The target was an EfeO-type cupredoxin-like domain-containing protein from Nocardioides, and the sequence used may represent a single domain of it. The site was a stretch of strands and neighbouring loops, rich in acidic and other polar side chains. The binder was an antibody Fv.

Target sequence: MALICLVGAALSACGTDDGSDGGSDGDQGSEEPVVVQITFEDGEVEPNGDRIEVGAGQPIDFEITADEPGAIHIHSDPEEEITYEAGTRTFEIEIARPGVVEVESHNLDQVIVQLEVK

Starting Fv: VH: QVQLKESGPGLVAPSQSLSITCTVSGLSLTDNIFNWVRQPPGKGLEWLGMISILGSASYNSTLKSRLSISKDNSKSQIFLKMNSLQTIDDARYYCVRWRIVIPEEYYWGQGTLVTVSA VL: QAVVTQESALTTSPGETVTLTCRSSTGAVTTSNYANWVQEKPDHLFTGLIGATSNRFPGVPARFSGSLIGDKAALTITGAQTEDEAIYFCALVFNGQRVFGGGTKLTVL

Predicted complex (target, then binder):
Amino acid sequence: MALICLVGAALSACGTDDGSDGGSDGDQGSEEPVVVQITFEDGEVEPNGDRIEVGAGQPIDFEITADEPGAIHIHSDPEEEITYEAGTRTFEIEIARPGVVEVESHNLDQVIVQLEVK
Amino acid sequence: QVQLKESGPGLVAPSQSLSITCTVSGLSLTDNIFNWVRQPPGKGLEWLGMISILGSASYNSTLKSRLSISKDNSKSQIFLKMNSLQTIDDARYYCVRWRIVIPEEYYWGQGTLVTVSA
Amino acid sequence: QAVVTQESALTTSPGETVTLTCRSSTGAVTTSNYANWVQEKPDHLFTGLIGATSNRFPGVPARFSGSLIGDKAALTITGAQTEDEAIYFCALVFNGQRVFGGGTKLTVL
């Protein structure tokens, strides 16, 4: 508890009223994934062009629900492809380089989301 | 040699249905996306819809209630049906192999003229 | 639904550079609108020129180029030729919808 604040503390006091919430804590361990829910139904896909903000290196979970098999292309560098079957399945990726990365339905010739990687 | 050839009725009575067949040679319907586009006389182009690689269709949102697009892979044929035709539907109707998000070589049919007799 | 607007007509001369524009009613045109440019010649002869903003299709002369200029998509013909007299349509993508502009009639005199 509070005793731990003393350890290795070339740092600063444990005074947290001020900055601890937004303080620089170093790596926080793993970040929570950004969940992108994708639904393919009757020749349509949702989302269909939404912009979603993600962090560089942050895990992204694509939860894909589909009524038929297909593939999505992720226009990152390097480019990635997810193949999926009918039903619901989650696929995890991460994108290291900042920029706008488009996620495209190969079958439908449509952009699903634009990932703003920061 | 790739060829797209539309075959339609020419004349349609008002309030009746239009059926057009696009016969495709030189391309597989299981590897390609096809679109329907129309051009009223002396006017611009209007996208009607597309048929996906796996056979699902999507439509121009303003016309969706009147349109049906399907295909028969074994016959290399793509079908357009439009209900409740009126004189505003006079146009040359085209099938087009046209991929927008990932650009690839595209092919236009010659189109078939459809006139709704008043 | 979004409205895509092009100049109705432009006139140029052989050897000149001309730029056709493609504007969206919803805001600035970006690469996420996947601008396409299609040429129509008599009789109903359609030729794809540019896809995905700037990708020139095989066999299309190098004088045709696609870009974004300001908040619009643009087709530039560098060194126009008399055979470039045609109608040019742009198409933009919005939430899966493909929307054509009204077309620009290019006259080369």
């Amino acid at each position: 508890m509070a005793l731990i604040c003393l350890v290795g503390a070339a740092l600063s006091a444990c005074g947290t009223d001020d900055g601890s919430d937004g303080g620089s804590d170093g790596d926080q361990g793993s970040e929570e994934p950004v969940v992108v829910q994708i639904t393919f139904e009757d020749g349509e896909v949702e989302p269909n062009g939404d912009r979603i903000e993600v962090g560089a290196g942050q895990p992204i979970d694509f939860e894909i629900t589909a009524d038929e098999p297909g593939a999505i292309h992720i226009h990152s560098d390097p480019e990635e492809e997810i193949t999926y079957e009918a039903g619901t399945r989650t696929f995890e990726i991460e994108i290291a380089r900042p920029g706008v990365v488009e996620v495209e339905s190969h079958n439908l010739d449509q952009v699903i989301v634009q990932l703003e990687v920061k | 040699q790739v060829q797209l050839k539309e075959s339609g009725p020419g004349l349609v009575a008002p309030s009746q249905s239009l059926s057009i067949t696009c016969t495709v040679s030189g391309l597989s319907l299981t590897d390609n996306i096809f679109n329907w586009v129309r051009q009223p006389p002396g006017k611009g182009l209007e996208w009607l819809g597309m048929i996906s690689i796996l056979g699902s269709a999507s439509y121009n949102s303003t016309l969706k209630s009147r349109l049906s697009i399907s295909k028969d892979n074994s016959k290399s044929q793509i079908f357009l049906k439009m209900n409740s035709l009126q004189t505003i539907d006079d146009a040359r109707y085209y099938c087009v192999r046209w991929r927008i998000v990932i650009p690839e070589e595209y092919y236009w049919g010659q189109g078939t003229l459809v006139t709704v007799s008043a | 639904q979004a409205v895509v607007t092009q100049e109705s007509a432009l006139t140029t001369s052989p050897g000149e550079t001309v730029t056709l524009t493609c504007r969206s009613s919803t805001g600035a045109v970006t690469t996420s609108n996947y601008a396409n440019w299609v040429q129509e010649k008599p009789d109903h002869l359609f030729t794809g020129l540019i896809g995905a903003t700037s990708n020139r299709f095989p066999g299309v002369p190098a004088r045709f180029s696609g870009s974004l200029i300001g908040d619009k998509a643009a087709l530039t013909i560098t060194g126009a030729q008399t055979e470039d007299e045609a109608i040019y349509f742009c198409a933009l993508v919005f939430n899966g919808q493909r929307v054509f502009g009204g077309g620009t009639k290019l006259t080369v005199l």

All structures and binding outcomes described here were computed, not measured. Residues were numbered sequentially along each chain, without an antibody numbering scheme. Binder residues are marked heavy or light, and all others belong to the target. Each mutant was built on and compared with the template, the best design up to that point. The first template was the starting Fv, which could not be placed reliably on the target.

## Mutant 1: heavy I100V

With heavy I100V in CDR-H3, the target was predicted to be held about as tightly as before. Valine kept the branching of isoleucine with one carbon fewer, and its backbone formed a hydrogen bond to Asp109. The template had no dependable pose for comparison, so the bond could not be called a gain. Heavy Ile100 stayed.

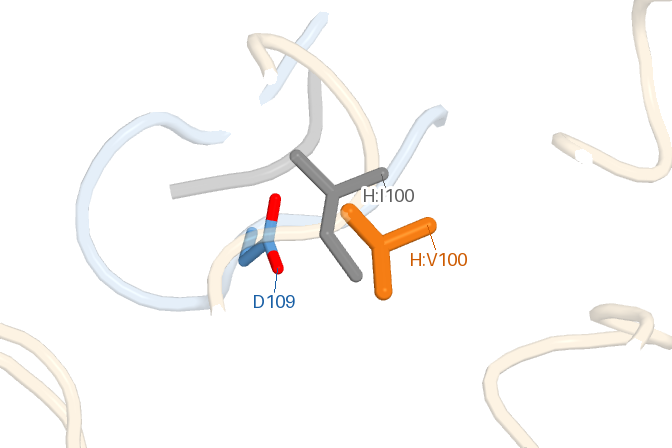
Heavy I100V near target Asp109, with the old side chain in gray, the new one in orange and target residues in blue, as in all the close-ups. Only one of the repeated predictions is pictured each time, with dashes for its possible hydrogen bonds; a bond that most other predictions lack is treated as absent in the text.

## Mutant 2: heavy L54S

When heavy L54S was introduced into CDR-H2, predicted binding was essentially unchanged. The small hydroxyl side chain suited an acidic neighbour, and the serine formed a hydrogen bond to Glu68. That contact was apparently not enough to improve on leucine, and the replacement was dropped.

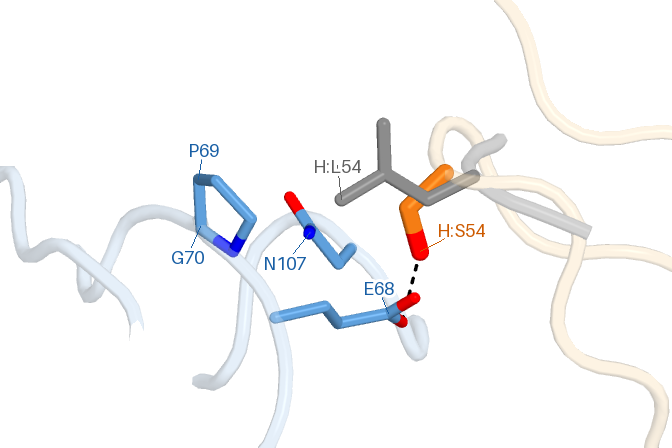
Heavy L54S with target Glu68, Pro69, Gly70 and Asn107.

## Mutant 3: heavy I102F

Heavy I102F, in CDR-H3, did not move predicted binding. An aromatic ring took the place of a branched aliphatic side chain, but neither version settled into a reliable pose, leaving no contacts to interpret. The template was kept.

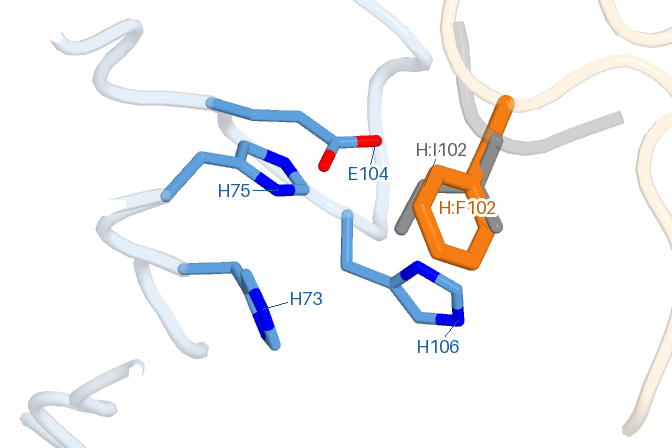
Heavy I102F with target His73, His75, Glu104 and His106.

## Mutant 4: heavy L54H

The heavy L54H mutant was set against the template, and its predicted binding was superior. Where leucine had given no settled pose, histidine packed against Glu68 and Pro69. A flat, polar ring could plausibly cover a proline while tolerating the carboxylate beside it, whereas leucine offered only a nonpolar surface and serine very little surface at all. This mutant became the template.

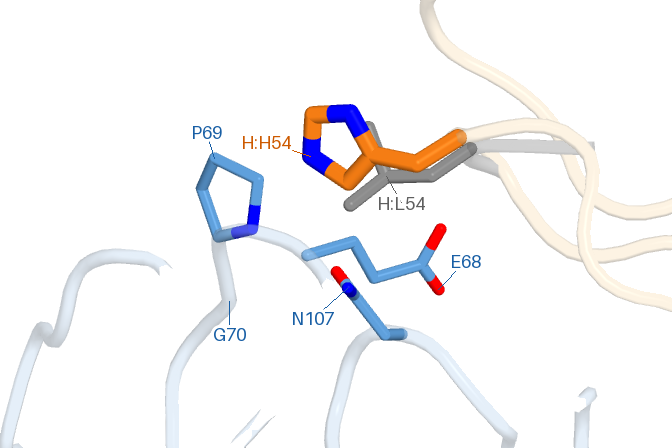
Heavy L54H with target Glu68, Pro69, Gly70 and Asn107.

## Mutant 5: heavy V101F

Carrying heavy V101F, the Fv was predicted to bind much as the template did. In CDR-H3, heavy Val101 had packed against Glu104 and Asp109 and made a backbone hydrogen bond to Asp109. Phenylalanine extended the packing to Gln110 and Val111 but gave up that bond. Next door, heavy Ile102 lost its packing on His106 and its own backbone bond to Asp109. The extra surface may have just offset these losses, and the replacement was not kept.

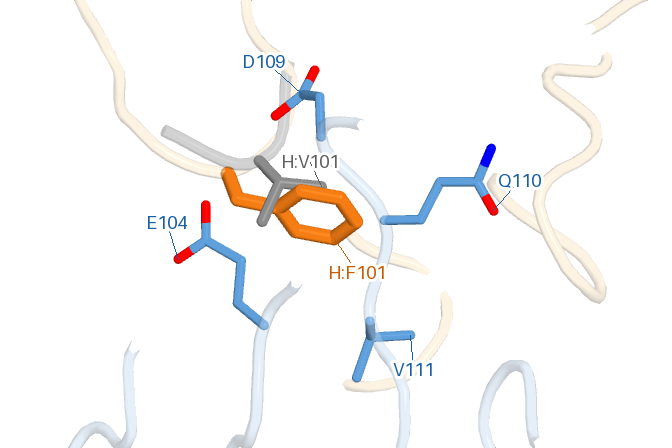
Heavy V101F with target Glu104, Asp109, Gln110 and Val111.

## Mutant 6: heavy M50H, heavy V101H and light Y34I

The combination of heavy M50H, heavy V101H and light Y34I seemed to hurt predicted binding badly. In the template, heavy Met50 of CDR-H2 had packed on Leu108, and heavy Val101 had engaged Glu104 and Asp109. Light Tyr34 of CDR-L1 had formed a hydrogen bond to Glu102 and rested on Val111.

The mutant could no longer be placed with confidence. Two nonpolar side chains had turned polar and a hydrogen-bonding ring had gone, so no single replacement could be blamed. All three were discarded.

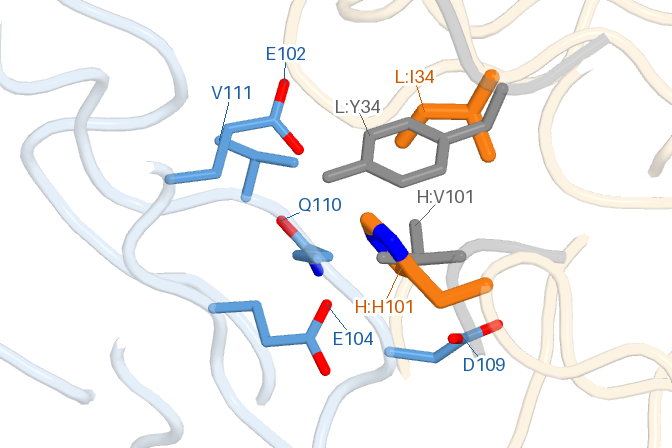
Heavy V101H and light Y34I, with the mutant laid onto the template's pose, beside target Glu102, Glu104, Asp109, Gln110 and Val111.

## Mutant 7: heavy V101I

With heavy V101I, the target was predicted to be held more tightly. Isoleucine kept valine's packing on Glu104 and Asp109 and, unlike phenylalanine, the backbone bond to Asp109. Farther away, heavy Ser58 gained a hydrogen bond to the backbone of Gly43, and light Asn95 gained one to the backbone of Asn48. Heavy Ile102 lost the same contacts as in mutant 5.

A slightly larger side chain with the same branching may have reseated the Fv without disturbing the backbone at this position. The replacement was carried forward.

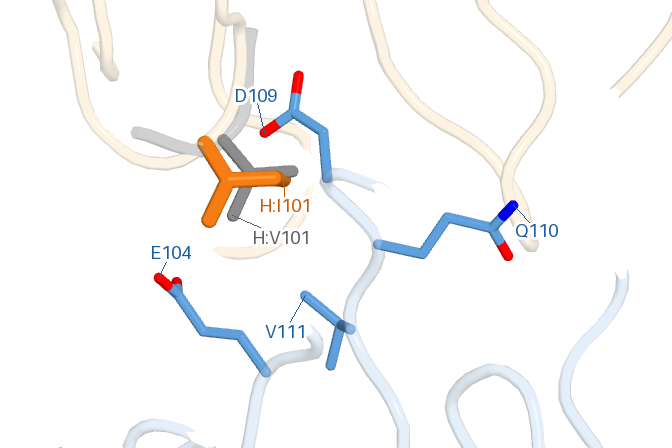
Heavy V101I with target Glu104, Asp109, Gln110 and Val111.

## Mutant 8: light Y34F

When light Y34F was introduced, predicted binding was weakened. Phenylalanine packed on Glu102 and Val111 just as tyrosine had, but without the hydroxyl it made no hydrogen bond to Glu102. The likely cost was a carboxylate left against a nonpolar ring with no donor to satisfy it. Light Tyr34 was retained.

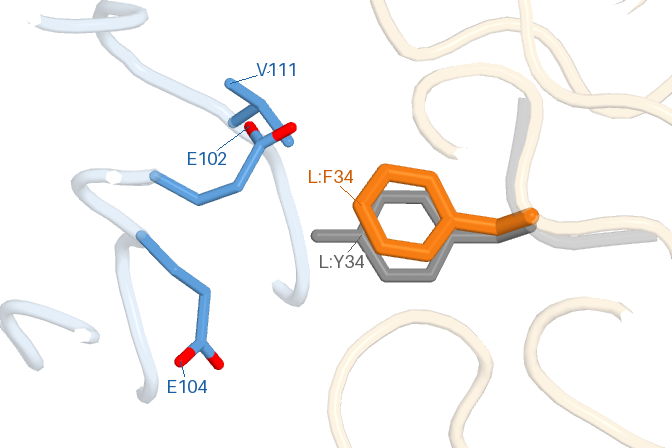
Light Y34F with target Glu102, Glu104 and Val111.

## Mutant 9: heavy I53L

Heavy I53L, in CDR-H2, improved predicted binding. Isoleucine had contributed only a hydrogen bond from its backbone to Asn107. Leucine kept this, added a bond between the two backbones, and packed on His106 and Asn107. Moving the branch one carbon out from the main chain probably let the two loops approach more closely. This mutant became the template.

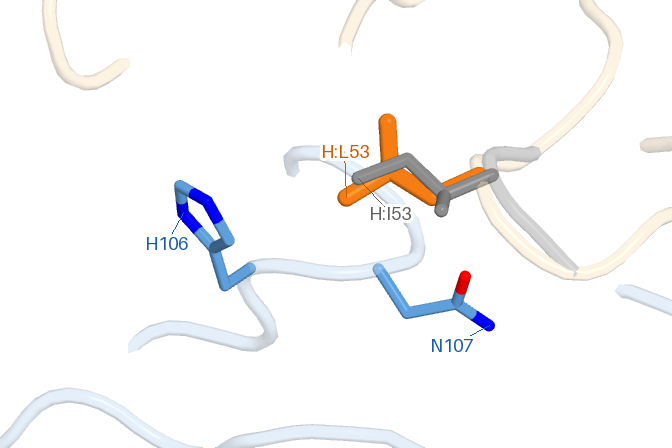
Heavy I53L with target His106 and Asn107.

## Mutant 10: heavy S52L

The heavy S52L mutant proved far inferior to the template in predicted binding. In CDR-H2, heavy Ser52 had formed hydrogen bonds to Glu68 and Asn107 and packed on the latter. Leucine could make neither bond and lay against Gly43 and Leu108 instead. Heavy Leu53 and heavy His54 also lost their backbone bonds with Asn107.

New contacts appeared, a hydrogen bond from light Tyr34 to Glu104 and packing of light Arg98 on Asp109, but they did not compensate. The bulkier side chain had probably pushed CDR-H2 off a close polar fit, and it was rejected.

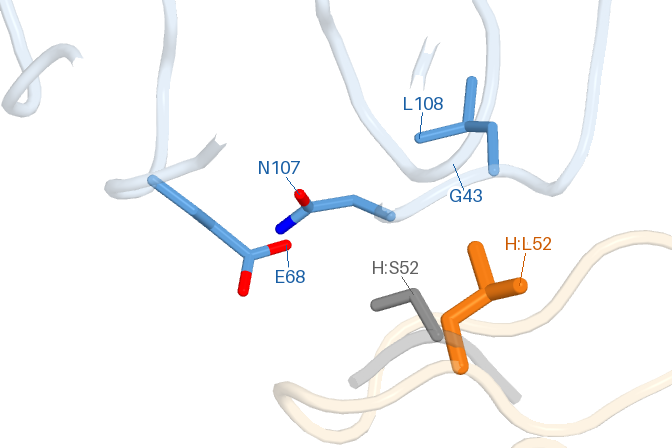
Heavy S52L with target Gly43, Glu68, Asn107 and Leu108.

## Mutant 11: heavy G55Y

Carrying heavy G55Y, the Fv was predicted to be a stronger binder than the template. Glycine, in CDR-H2, had only grazed Glu68, whereas tyrosine formed a hydrogen bond to it through its backbone. Meanwhile heavy Ser52 stopped packing on Asn107, and heavy Leu53 and heavy His54 each lost a backbone bond to that residue, although the backbone-to-backbone bond of heavy Leu53 survived.

The ring had no evident partner, and the contacts did not fully explain the gain. Replacing a flexible glycine may have steadied the loop. The replacement was adopted.

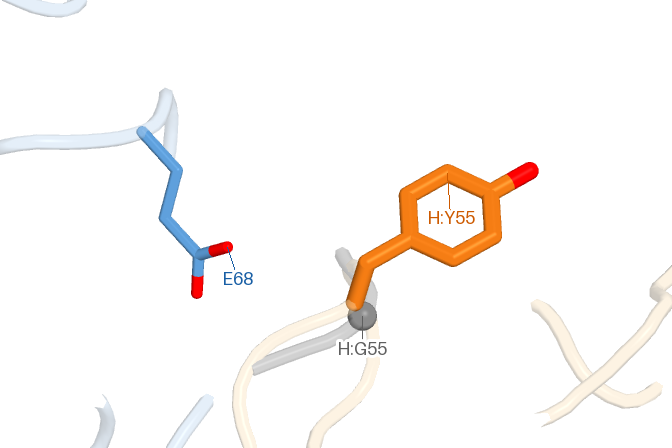
Heavy G55Y with target Glu68.

## Mutant 12: heavy L53P

The heavy L53P change seemed to do great harm to predicted binding. Proline still packed on Asn107 but lost leucine's contact with His106 and the backbone-to-backbone bond with Asn107. Proline lacks an amide hydrogen and restricts the main chain, either of which could have broken that pairing. Heavy Leu53 stayed.

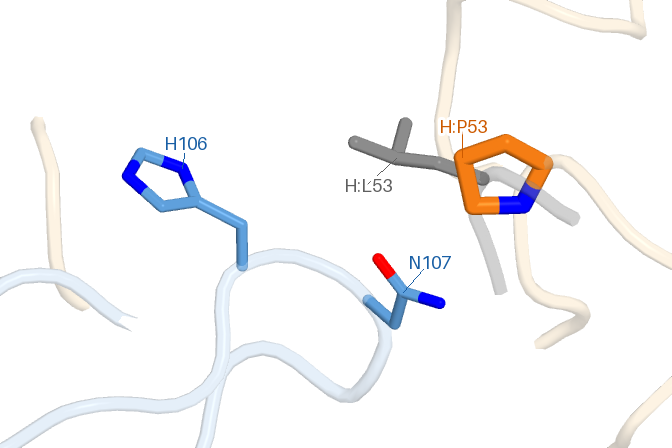
Heavy L53P with target His106 and Asn107.

## Mutant 13: light Y34H

With light Y34H, the target was predicted to be held about equally tightly. Histidine kept the hydrogen bond to Glu102 but no longer packed on Val111, and heavy Ile100 lost its packing on Asp109. Read alongside the phenylalanine mutant, this suggested that the bond to Glu102 mattered more than covering Val111. The template was unchanged.

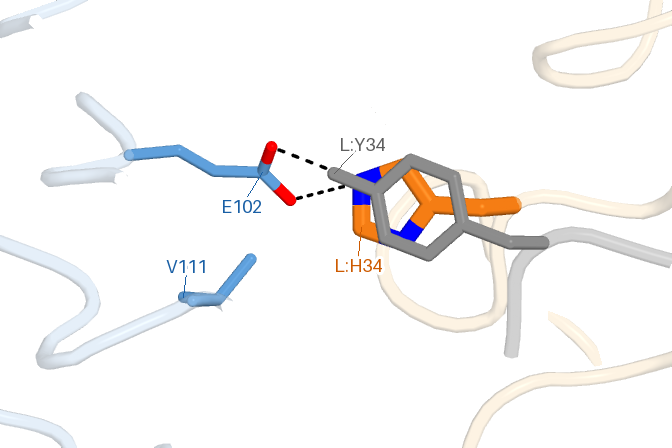
Light Y34H with target Glu102 and Val111.

## Mutant 14: heavy I100V

When heavy I100V was introduced again, now into a template with a defined pose, predicted binding stayed about level. Isoleucine had both packed on Asp109 and bonded to it through its backbone, and valine kept only the bond. The packing therefore seemed dispensable, but removing it brought no benefit, and this mutant was set aside.

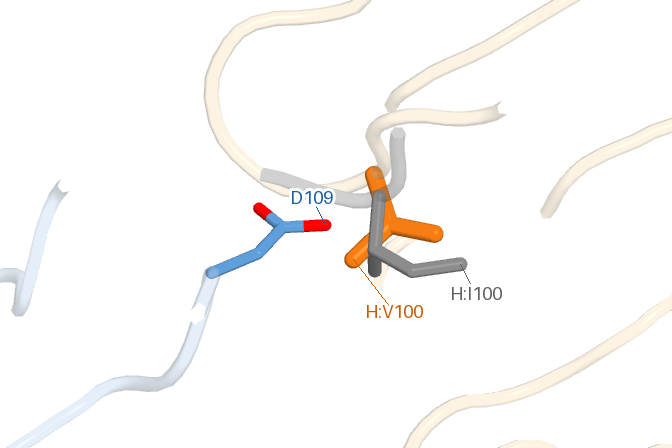
Heavy I100V with target Asp109.

## Mutant 15: heavy L53K

Heavy L53K severely impaired predicted binding. Leucine had packed on His106 and Asn107 and paired with the Asn107 backbone, while the lysine mutant had no trustworthy pose. A positive charge might look suitable for an acidic target, but neither of these partners was acidic, and a long charged chain probably fitted the spot poorly. It was not kept.

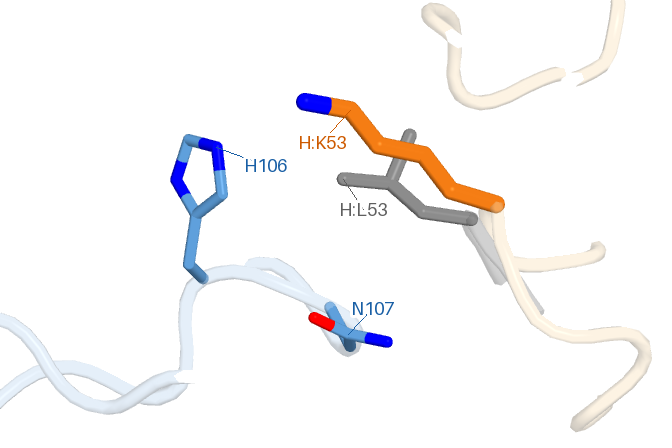
Heavy L53K, with the mutant laid onto the template's pose, beside target His106 and Asn107.

## Mutant 16: heavy M50I, I100V and Y106Q

The mutant combining heavy M50I, I100V and Y106Q was compared with the template, and its predicted binding was superior. Heavy Met50 had packed on Leu108, whereas isoleucine only brushed Leu108 and Asp109. Heavy Val100 again kept the backbone bond to Asp109 and lost the packing. Neither tyrosine nor glutamine at heavy 106, in CDR-H3, made lasting contact with the target. Elsewhere, heavy Ser52 regained its packing on Asn107, and heavy Ser58 lost its bond to Gly43.

These contacts did not account for the improvement. Heavy I100V alone had been neutral, so the other replacements or the combination presumably mattered, perhaps by adjusting how the loops were supported. All three were carried forward.

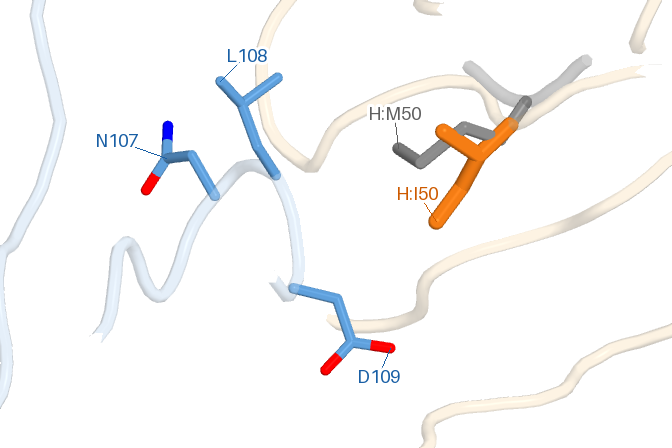
Heavy M50I with target Asn107, Leu108 and Asp109.

## Mutant 17: heavy L53F

Carrying heavy L53F, the Fv was predicted to be a weaker binder than the template. Phenylalanine packed on His106 and Asn107 as leucine had, but the backbone pairing with Asn107 was lost. Heavy Arg99 also lost its hydrogen bond to the His106 backbone, while heavy Ser52 gained one to Glu68. The larger ring probably held the loops too far apart, and leucine was retained.

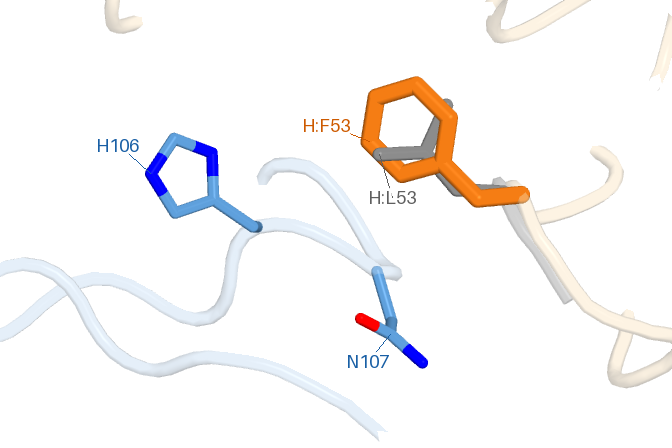
Heavy L53F with target His106 and Asn107.

## The resulting design

Mutant 16 was the best design overall. It carried heavy M50I, I53L, L54H, G55Y, I100V, V101I and Y106Q, with the light chain unaltered. Its predicted binding was far better than that of the starting Fv, and its interface was modelled with confidence.

Final Fv: VH: QVQLKESGPGLVAPSQSLSITCTVSGLSLTDNIFNWVRQPPGKGLEWLGIISLHYSASYNSTLKSRLSISKDNSKSQIFLKMNSLQTIDDARYYCVRWRVIIPEEQYWGQGTLVTVSA VL: QAVVTQESALTTSPGETVTLTCRSSTGAVTTSNYANWVQEKPDHLFTGLIGATSNRFPGVPARFSGSLIGDKAALTITGAQTEDEAIYFCALVFNGQRVFGGGTKLTVL

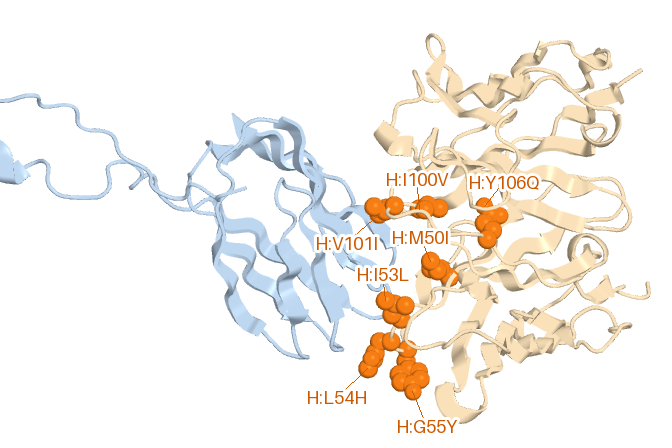
The whole final complex, with the target in pale blue, the binder in pale orange and the side chains that differ from the start as orange spheres.

## What the predictions favored

The modelled interface centred on the target segment from Glu102 to Val111, with Glu68 and Pro69 alongside. At His106 and Asn107, the predictions favored leucine at heavy 53, which combined packing with a backbone-to-backbone bond. Its neighbours did best with a small polar serine at heavy 52, a polar ring at heavy 54 against Glu68 and Pro69, and tyrosine over glycine at heavy 55. Heavy Tyr55 and heavy Ser56 both bonded to Glu68.

Asp109 took hydrogen bonds from the backbones of heavy 100 and 101. Valine or isoleucine served at the first, and isoleucine was preferred at the second, where it lay across Glu104, Asp109, Gln110 and Val111. Glu102 called for a hydrogen-bonding side chain at light 34, either tyrosine or histidine.

Salt bridges joined heavy Arg99 to Glu104, light Arg98 to Asp109 and framework heavy Lys64 to Glu44. Light Ser32 bonded to Glu102 and Gln114, and light Asn95 to Asn48. These positions were never varied, so their importance was inferred from the model alone.

The predictions argued against leucine's bulk at heavy 52, against proline, lysine or phenylalanine at heavy 53, and against removing the donor at light 34. Overall, they favored moderately sized side chains that added packing while preserving the backbone bonds to Asn107 and Asp109, with donors and positive charges placed where a target carboxylate could meet them.